# Mutating a nanobody against an Rv2179c-like exoribonuclease

The target was a 3'-5' exoribonuclease Rv2179c-like domain-containing protein from Betaproteobacteria.

Target sequence: MVSLLFFDCEFTDLSSSASLISAGFITQSGDSFYAELSDYEEASCNDFVKATVLPLLSSPAISTADFLSALTDWLSSRGEDFMFIADSDWDQMILTKTFVSVGMTIPKNWRFQKAPDNFASGMQRNLFNDEIAAFFLRHRDQKQHHALTDACAIRSAYLRAASGY

Starting nanobody, numbered sequentially rather than by an antibody scheme: EVQLVESGGGVVQPGGSLRLSCAASGFTFSYYDMSWVRQAPGKGPEWVSSITKNGDRTYYADSVKGRFTISRDNSKNTLYLQMNSLRPEDTALYYCAREGRGQAALGGKSSQGTLVTVSS

Backbone model:
């Protein structure tokens, strides 16, 4: 049985040198994991990230090694095989780079999909995109560019698209 | 479905100007901050510029400040990049992205970007 995991990463820049700032993960059932990392350089953030992402950070930051350890421990009781779902290729790329930065690789039991592209039906893809917009309308007090909030929006959109209602 | 369609690229001489457009459909454009990203041949992606959802703030990479101007028209679901004083190092495939999610693969294969070639 493959367990669905919805996630979003915030990172310093849209470049090959980007580093992870924060990451949010939420299971299909609604259990969540969120971390802010200490190992990125604020000077490496582009001006947009400094203005829109950094002000939303509020948790004590942890090292990259501690983040990856905590994430894998959190997943150890939540399934055996995982399908990680994000809405861009950047999220997988940055997470992979983060593992490599401490001498690790993405576990073999983790697979990745990009929503809504993974849905074959145009109707399902439209439902996904409609729900992203509706999510932020219903949750006006929540901030776009926060990794956990964005992961929650992806979860809501994916489940709606998959259900077809 | 979400689509971002870039246009306005071409071949210009150094010092020339181009205006790029990005037509958005399939989502509520005014809810998203937007960015331009470029990728030179054989190199990785490079952030160029971003604009907030209501257009009240703009941000630029140091390499383009003073030469490029990002703008948007939410009534036309369109993002723009005015590029002035173009240099050979601005040669790249330019594409737009919704901020906060990355955009390299949004709309996938139909959103191939628009090529800008600055040749001396």
């Amino acid at each position: 049985m493959v367990s669905l995991l919805f996630f979003d990463c915030e990172f310093t820049d849209l470049s090959s040198s980007a580093s992870l700032i924060s990451a949010g993960f939420i299971t299909q059932s609604g259990d969540s994991f969120y971390a802010e990392l200490s190992d990125y350089e604020e000077a490496s953030c582009n001006d947009f990230v400094k203005a829109t992402v950094l002000p939303l950070l509020s948790s004590p930051a942890i090292s990259t090694a501690d983040f990856l350890s905590a994430l894998t421990d959190w997943l150890s009781s939540r399934g055996e095989d995982f399908m990680f779902i994000a809405d861009s290729d950047w999220d997988q790329m940055i997470l992979t780079k983060t593992f490599v930065s401490v001498g690790m690789t993405i576990p073999k039991n983790w697979r990745f999909q990009k929503a809504p592209d993974n849905f074959a039906s145009g109707m399902q893809r439209n439902l996904f995109n409609d729900e992203i917009a509706a999510f932020f309308l219903r949750h006006r007090d929540q901030k776009q560019h926060h990794a956990l909030t964005d992961a929650c929006a992806i979860r809501s959109a994916y489940l709606r698209a998959a259900s077809g209602y | 479905e979400v689509q971002l369609v870039e246009s306005g690229g071409g071949v210009v001489q150094p010092g020339g100007s181009l205006r790029l457009s990005c037509a958005a459909s399939g989502f509520t454009f005014s809810y998203y901050d937007m960015s331009w990203v470029r990728q030179a041949p054989g190199k990785g992606p490079e952030w160029v510029s971003s604009i907030t959802k209501n257009g009240d703030r703009t941000y630029y990479a140091d390499s383009v400040k003073g030469r490029f101007t990002i703008s948007r028209d939410n009534s036309k679901n369109t993002l723009y990049l005015q590029m002035n004083s173009l240099r050979p190092e601005d040669t790249a495939l330019y594409y737009c992205a919704r901020e906060g999610r990355g955009q390299a693969a949004l709309g996938g294969k139909s959103s191939q970007g628009t090529l800008v070639t600055v040749s001396s």

All structures here, and the binding outcomes drawn from them, were computed rather than measured.

## Trial 1: S50R

The binder's S50, which rested against target F48, became arginine. Applied to the starting design, the first parent, S50R was predicted to disfavor binding and was dropped.

R50 still met F48, but the binder shifted. Despite new contacts elsewhere, its D33 lost target F48 and a hydrogen bond to target H145, and its Y59 lost target A51. The long, charged side chain probably crowded this patch.

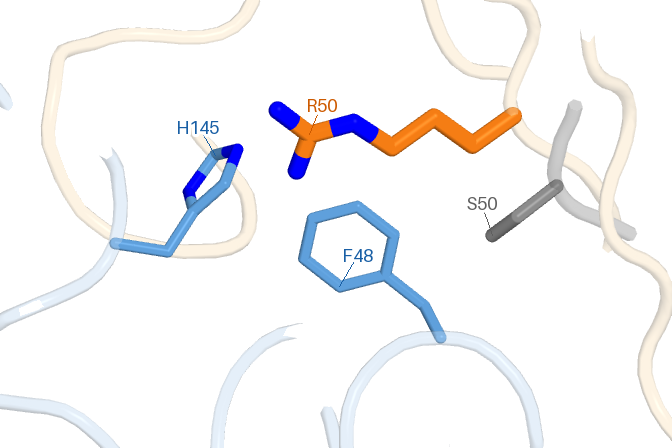
S50R beside target F48 and H145, with the old side chain gray, the new one orange and target residues blue. In every panel, a dashed line is a polar contact in that particular model; only those that persist from model to model count as bonds in the text.

## Trial 2: D33W, Y59H and R101A

In the parent, D33 touched target F48 and H145, Y59 covered target D47, F48 and A51, and R101 met target I132 and formed a salt bridge with target D87. The binder was changed by D33W, Y59H and R101A, and what followed was a severe impairment of predicted binding.

No reliable placement emerged, and the parent stayed. Tryptophan may have been too bulky beside F48, but no single mutation could be blamed.

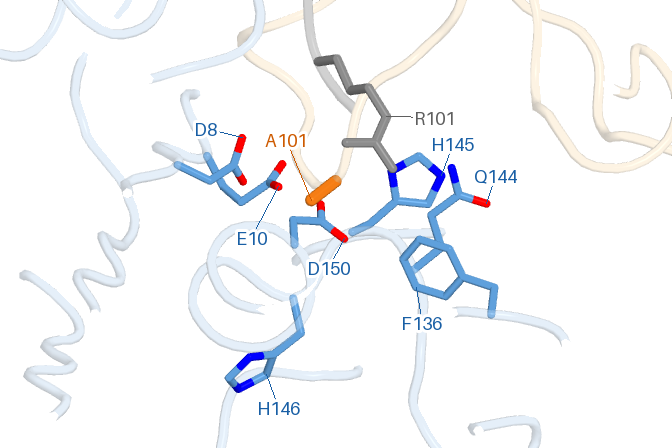
R101A, overlaid on the parent's pose, near target D8, E10, H145 and D150.

## Trial 3: Y32W

The binder's Y32 only grazed target I132 and A133. The Y32W variant was no different from the parent in predicted binding and was not kept.

W32 settled against I132, so this helical surface seemed to accept a larger ring without rewarding it.

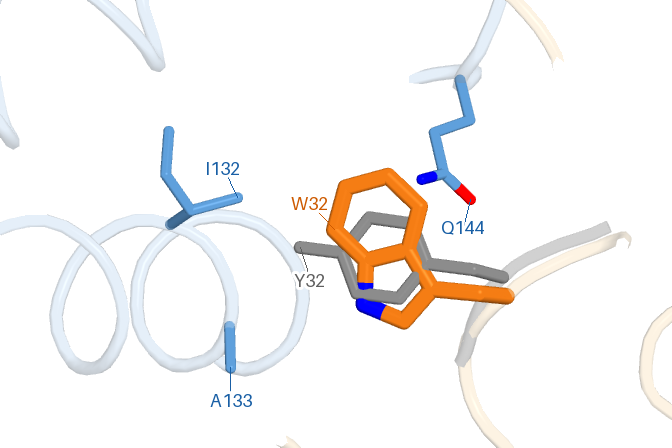
Y32W beside target I132, A133 and Q144.

## Trial 4: Y59S

The ring of binder Y59 lay across target D47, F48 and A51. Versus the parent, Y59S was predicted to bind far worse and was discarded.

The variant could not be placed with confidence. As the only change, it suggested that tyrosine's broad face anchored the binder on this helix in a way that little serine could not.

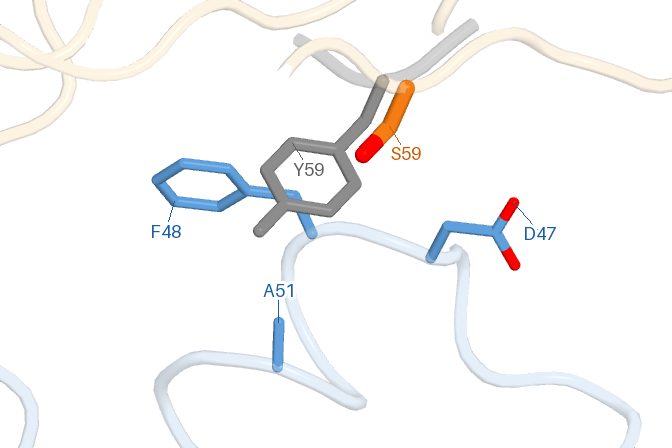
Y59S beside target D47, F48 and A51.

## Trial 5: G26D, Y32E and Y59H

Binder G26 brushed target N129, Y32 skimmed target I132 and A133, and Y59 covered target D47, F48 and A51. Together, G26D, Y32E and Y59H were expected to leave the binder less able to bind, so the parent stayed.

D26 found no lasting partner, E32 only grazed target Q144, and H59 kept D47 and F48 but lost A51. The smaller ring, or a new charge near a nonpolar surface, could each have contributed.

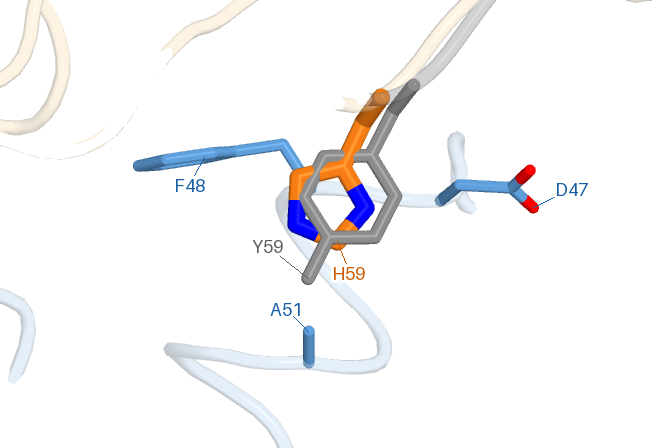
Y59H beside target D47, F48 and A51.

## Trial 6: K53Q, G100Y and A105H

Binder K53 lightly touched target Q144, G100 just reached target H145 and D150, and A105 had no stable partner. Applied to the parent, K53Q, G100Y and A105H were predicted to strongly disfavor binding and were rejected.

The modelled complex was too uncertain to give contacts. Tyrosine may have overfilled the glycine's space, though it was not tested alone.

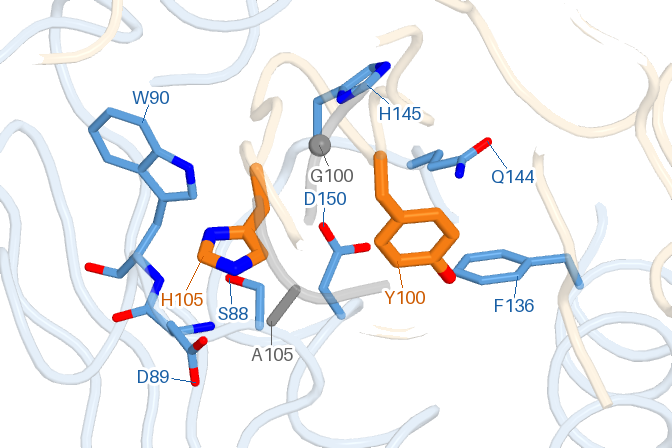
G100Y and A105H, overlaid on the parent's pose, near target S88, W90, H145 and D150.

## Trial 7: Y31W, S50M and G102L

Binder Y31 leaned on target A133 and L137, S50 met target F48, and G102 brushed target S88 and W90. The binder received Y31W, S50M and G102L, and the computed consequence for binding was a large impairment.

No dependable pose resulted, and the parent stayed. All three mutations added bulk, making crowding a plausible cause.

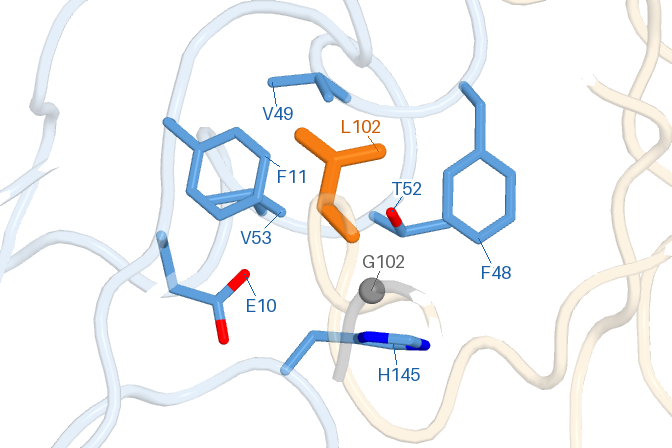
G102L, overlaid on the parent's pose, near target F11, F48, V49 and H145.

## Trial 8: R101G

Binder R101 lay against target D87 and I132, forming a salt bridge with the aspartate. The R101G variant was predicted to be a stronger binder than the parent and became the new parent.

G101 made only glancing contacts with target D8, E10, D87, D150 and I154, which did not explain the gain. Shedding a long side chain, or gaining glycine's backbone freedom, may have let the loop settle in a way worth more than the salt bridge. The earlier R101A came with other mutations and could not separate these ideas.

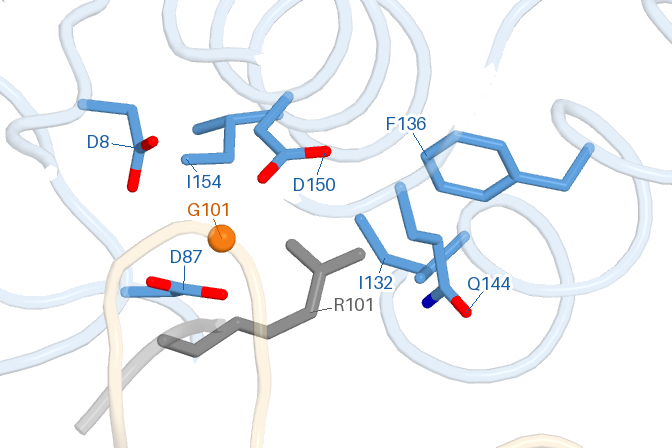
R101G among target D8, D87, I132, D150 and I154.

## Trial 9: Y31V, Y32F and Q103D

In this parent, Y31 touched target A133 and L137, Y32 met target I132, and Q103 rested on target F11, hydrogen bonding to its backbone. Versus the parent, the variant with Y31V, Y32F and Q103D was predicted to bind better, and all three were carried forward with R101G.

V31 kept both contacts and added a backbone hydrogen bond to target Q144, while F32 covered I132 and A133. D103 moved against target P116, close to the like charge of target D117. A snugger nonpolar fit on the helix was a plausible reason, although the credit could not be divided.

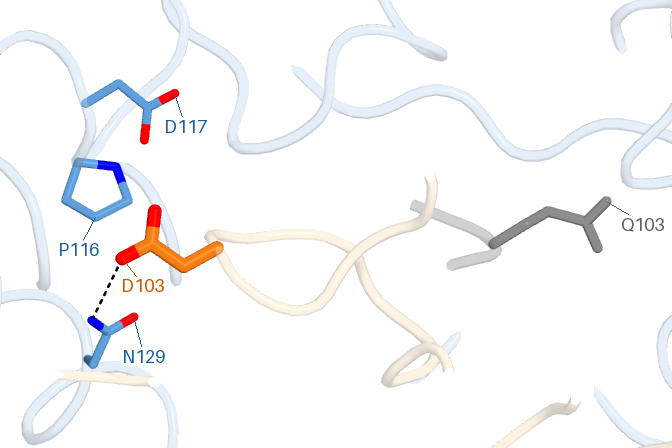
Q103D near target P116, D117 and N129, with the earlier binder overlaid on the variant's pose.

## Trial 10: N54D, A104L and A105P

Binder N54 and A104 had no consistent partners, and A105 grazed target S88. N54D, A104L and A105P were expected to leave the binder about as able to bind as before, and were not adopted.

L104 reached target L14 and W90, P105 brushed W90, and binder L106 gained target D89 and M93. The extra contacts brought no predicted benefit, for reasons the structure left unclear.

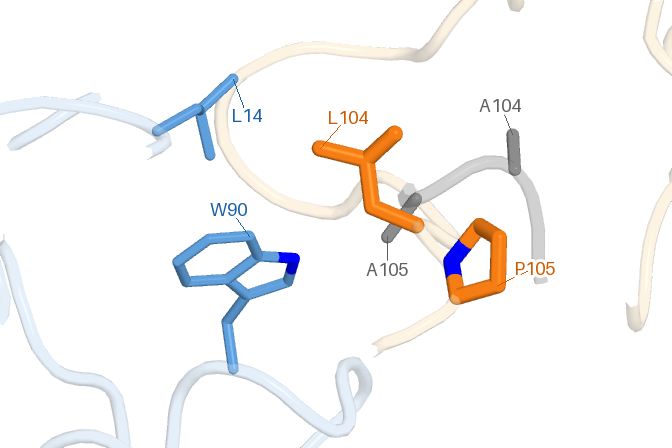
A104L and A105P near target L14 and W90, with the parent overlaid on the variant's pose.

## Trial 11: F32M

Binder F32 sat against target I132 and A133. Applied to the parent, F32M disfavored modelled binding, so phenylalanine stayed.

M32 held only I132, and binder V31 lost its backbone hydrogen bond to target Q144. A rigid ring probably braced this loop better than a flexible chain, consistent with the earlier tolerance of tryptophan.

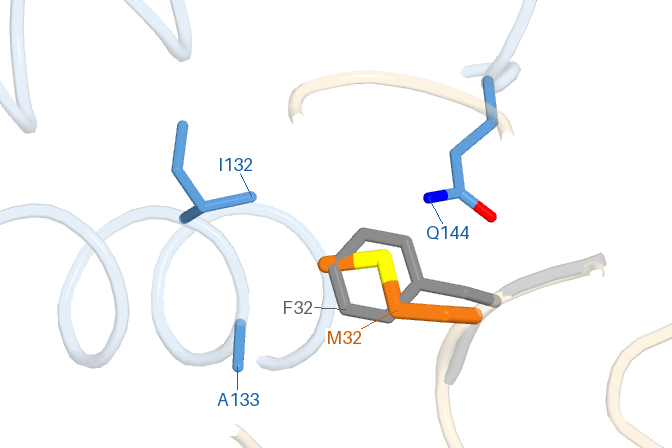
F32M beside target I132, A133 and Q144.

## Trial 12: E99D

Binder E99 lay against target F48. It was shortened by E99D, with no net effect on predicted binding, and the parent stayed.

D99 only skimmed target F48 and H145, suggesting that close packing from this position mattered little.

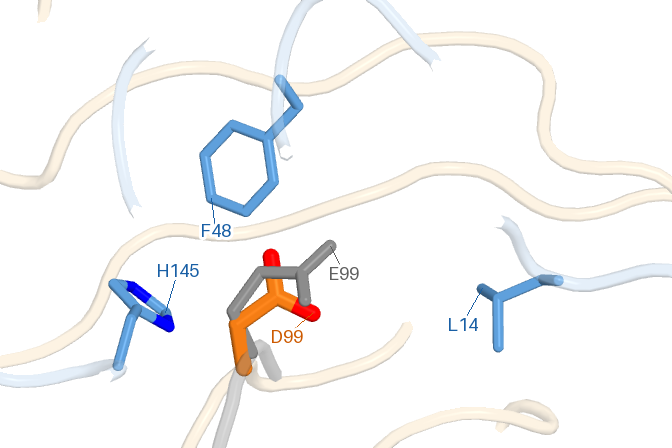
E99D beside target L14, F48 and H145.

## Trial 13: E99Q, G100A and D103G

Binder E99 touched target F48, G100 grazed target D87, and D103 met target P116 near D117. With E99Q, G100A and D103G, the variant was much like the parent in predicted binding and was not retained.

Q99 and A100 kept their positions' contacts, while G103 lightly touched target C9, F11, L14, S88 and W90. Hydrogen bonds appeared from binder R98 to target N129 and from the binder's G102 backbone to target D8 and E10. However, binder V31 lost its bond to target Q144, and binder F32 left target A133. Gains and losses may have cancelled.

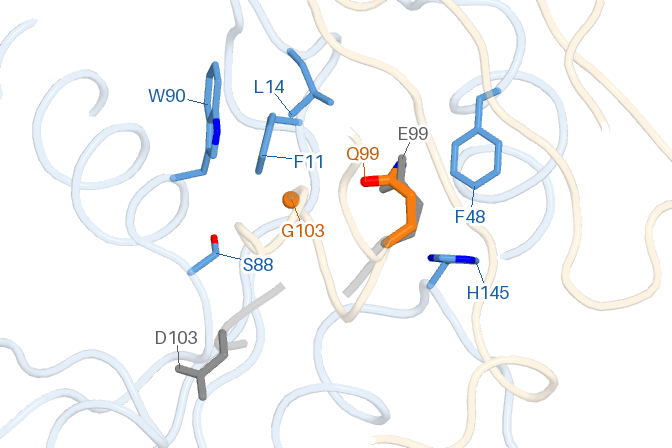
D103G and E99Q near target F11, L14, F48 and W90, with the parent overlaid on the variant's pose.

## Trial 14: F32Y, D103L and A105L

Binder F32 covered target I132 and A133, D103 touched target P116, and A105 brushed target S88. Versus the parent, the combination of F32Y, D103L and A105L was predicted to bind worse and was set aside.

L105 reached target W90, but Y32 scarcely met I132 and L103 had no steady partner. The binder shifted, bringing its residues 26 to 28 onto target N129 and A133 while its E1 and V2 lost their hold on target R125, N126 and N129. That exchange probably cost more than it returned.

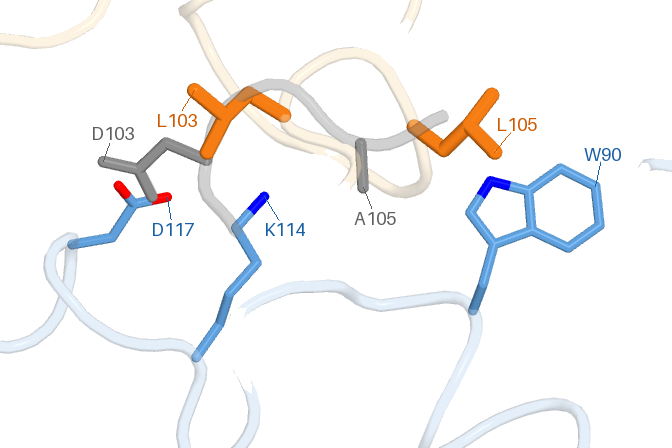
D103L and A105L near target W90, K114 and D117, with the parent overlaid on the variant's pose.

## Trial 15: D33E, Y59P and D103N

Binder D33 touched target F48 and hydrogen bonded to target H145, Y59 spanned target D47, F48 and A51, and D103 met target P116 near D117. D33E, Y59P and D103N were expected to leave the binder far less able to bind, and the parent stayed.

No trustworthy pose emerged. Given Y59S, losing the ring was the likeliest cause, and it could have masked any benefit from removing the charge near D117.

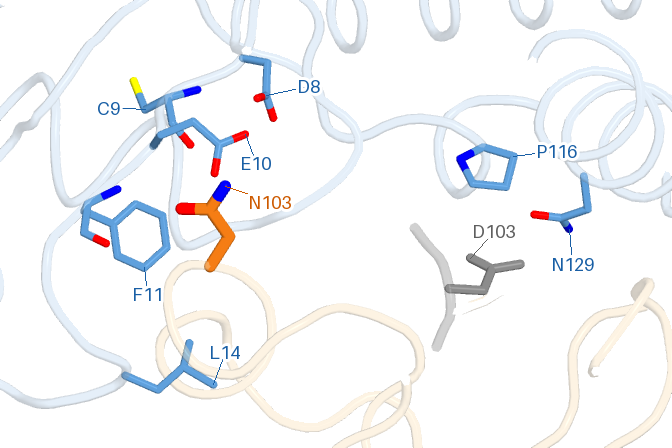
D103N, overlaid on the parent's pose, with target F11, L14, P116 and N129.

## The resulting design and its lessons

The best design came from trial 9 and carried Y31V, Y32F, R101G and Q103D. It was predicted to bind far better than the start, with a confidently modelled interface.

Final sequence: EVQLVESGGGVVQPGGSLRLSCAASGFTFSVFDMSWVRQAPGKGPEWVSSITKNGDRTYYADSVKGRFTISRDNSKNTLYLQMNSLRPEDTALYYCAREGGGDAALGGKSSQGTLVTVSS

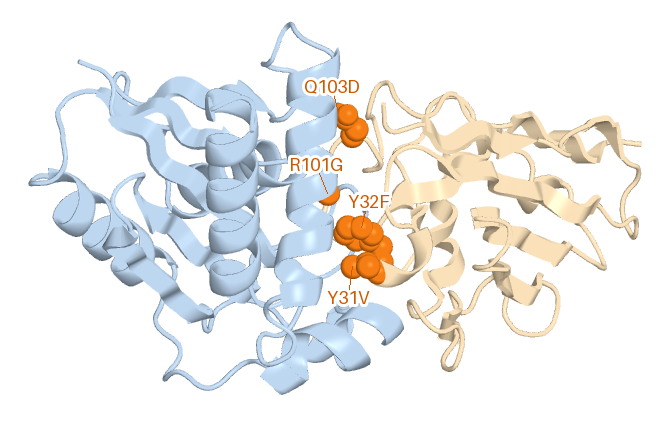
The final complex, with the target pale blue, the binder pale orange and side chains that differ from the start as orange spheres.

Around target F48, the predictions favored tyrosine at binder position 59, a small serine at 50, and D33 bonded to target H145, although position 33 was never changed alone. Along target I132, A133 and L137, they favored an aromatic ring at binder position 32, with V31 and F32 the best pairing seen. At binder position 101 they preferred glycine to arginine, and in the final model the neighboring G102 backbone bonded to target D87.

Several supporting contacts were never mutated: binder V37 and W47 on target L14, binder P45 and L106 on target W90, and salt bridges from binder E1 and K65 to target R125 and D47, respectively.

The predictions argued against removing the ring at binder position 59 or 32, placing arginine at 50 and, less certainly, adding large side chains at 33, 100 or 102. Binder positions 99 and 103 to 105 tolerated some changes, but extra contacts there did not ensure better predicted binding.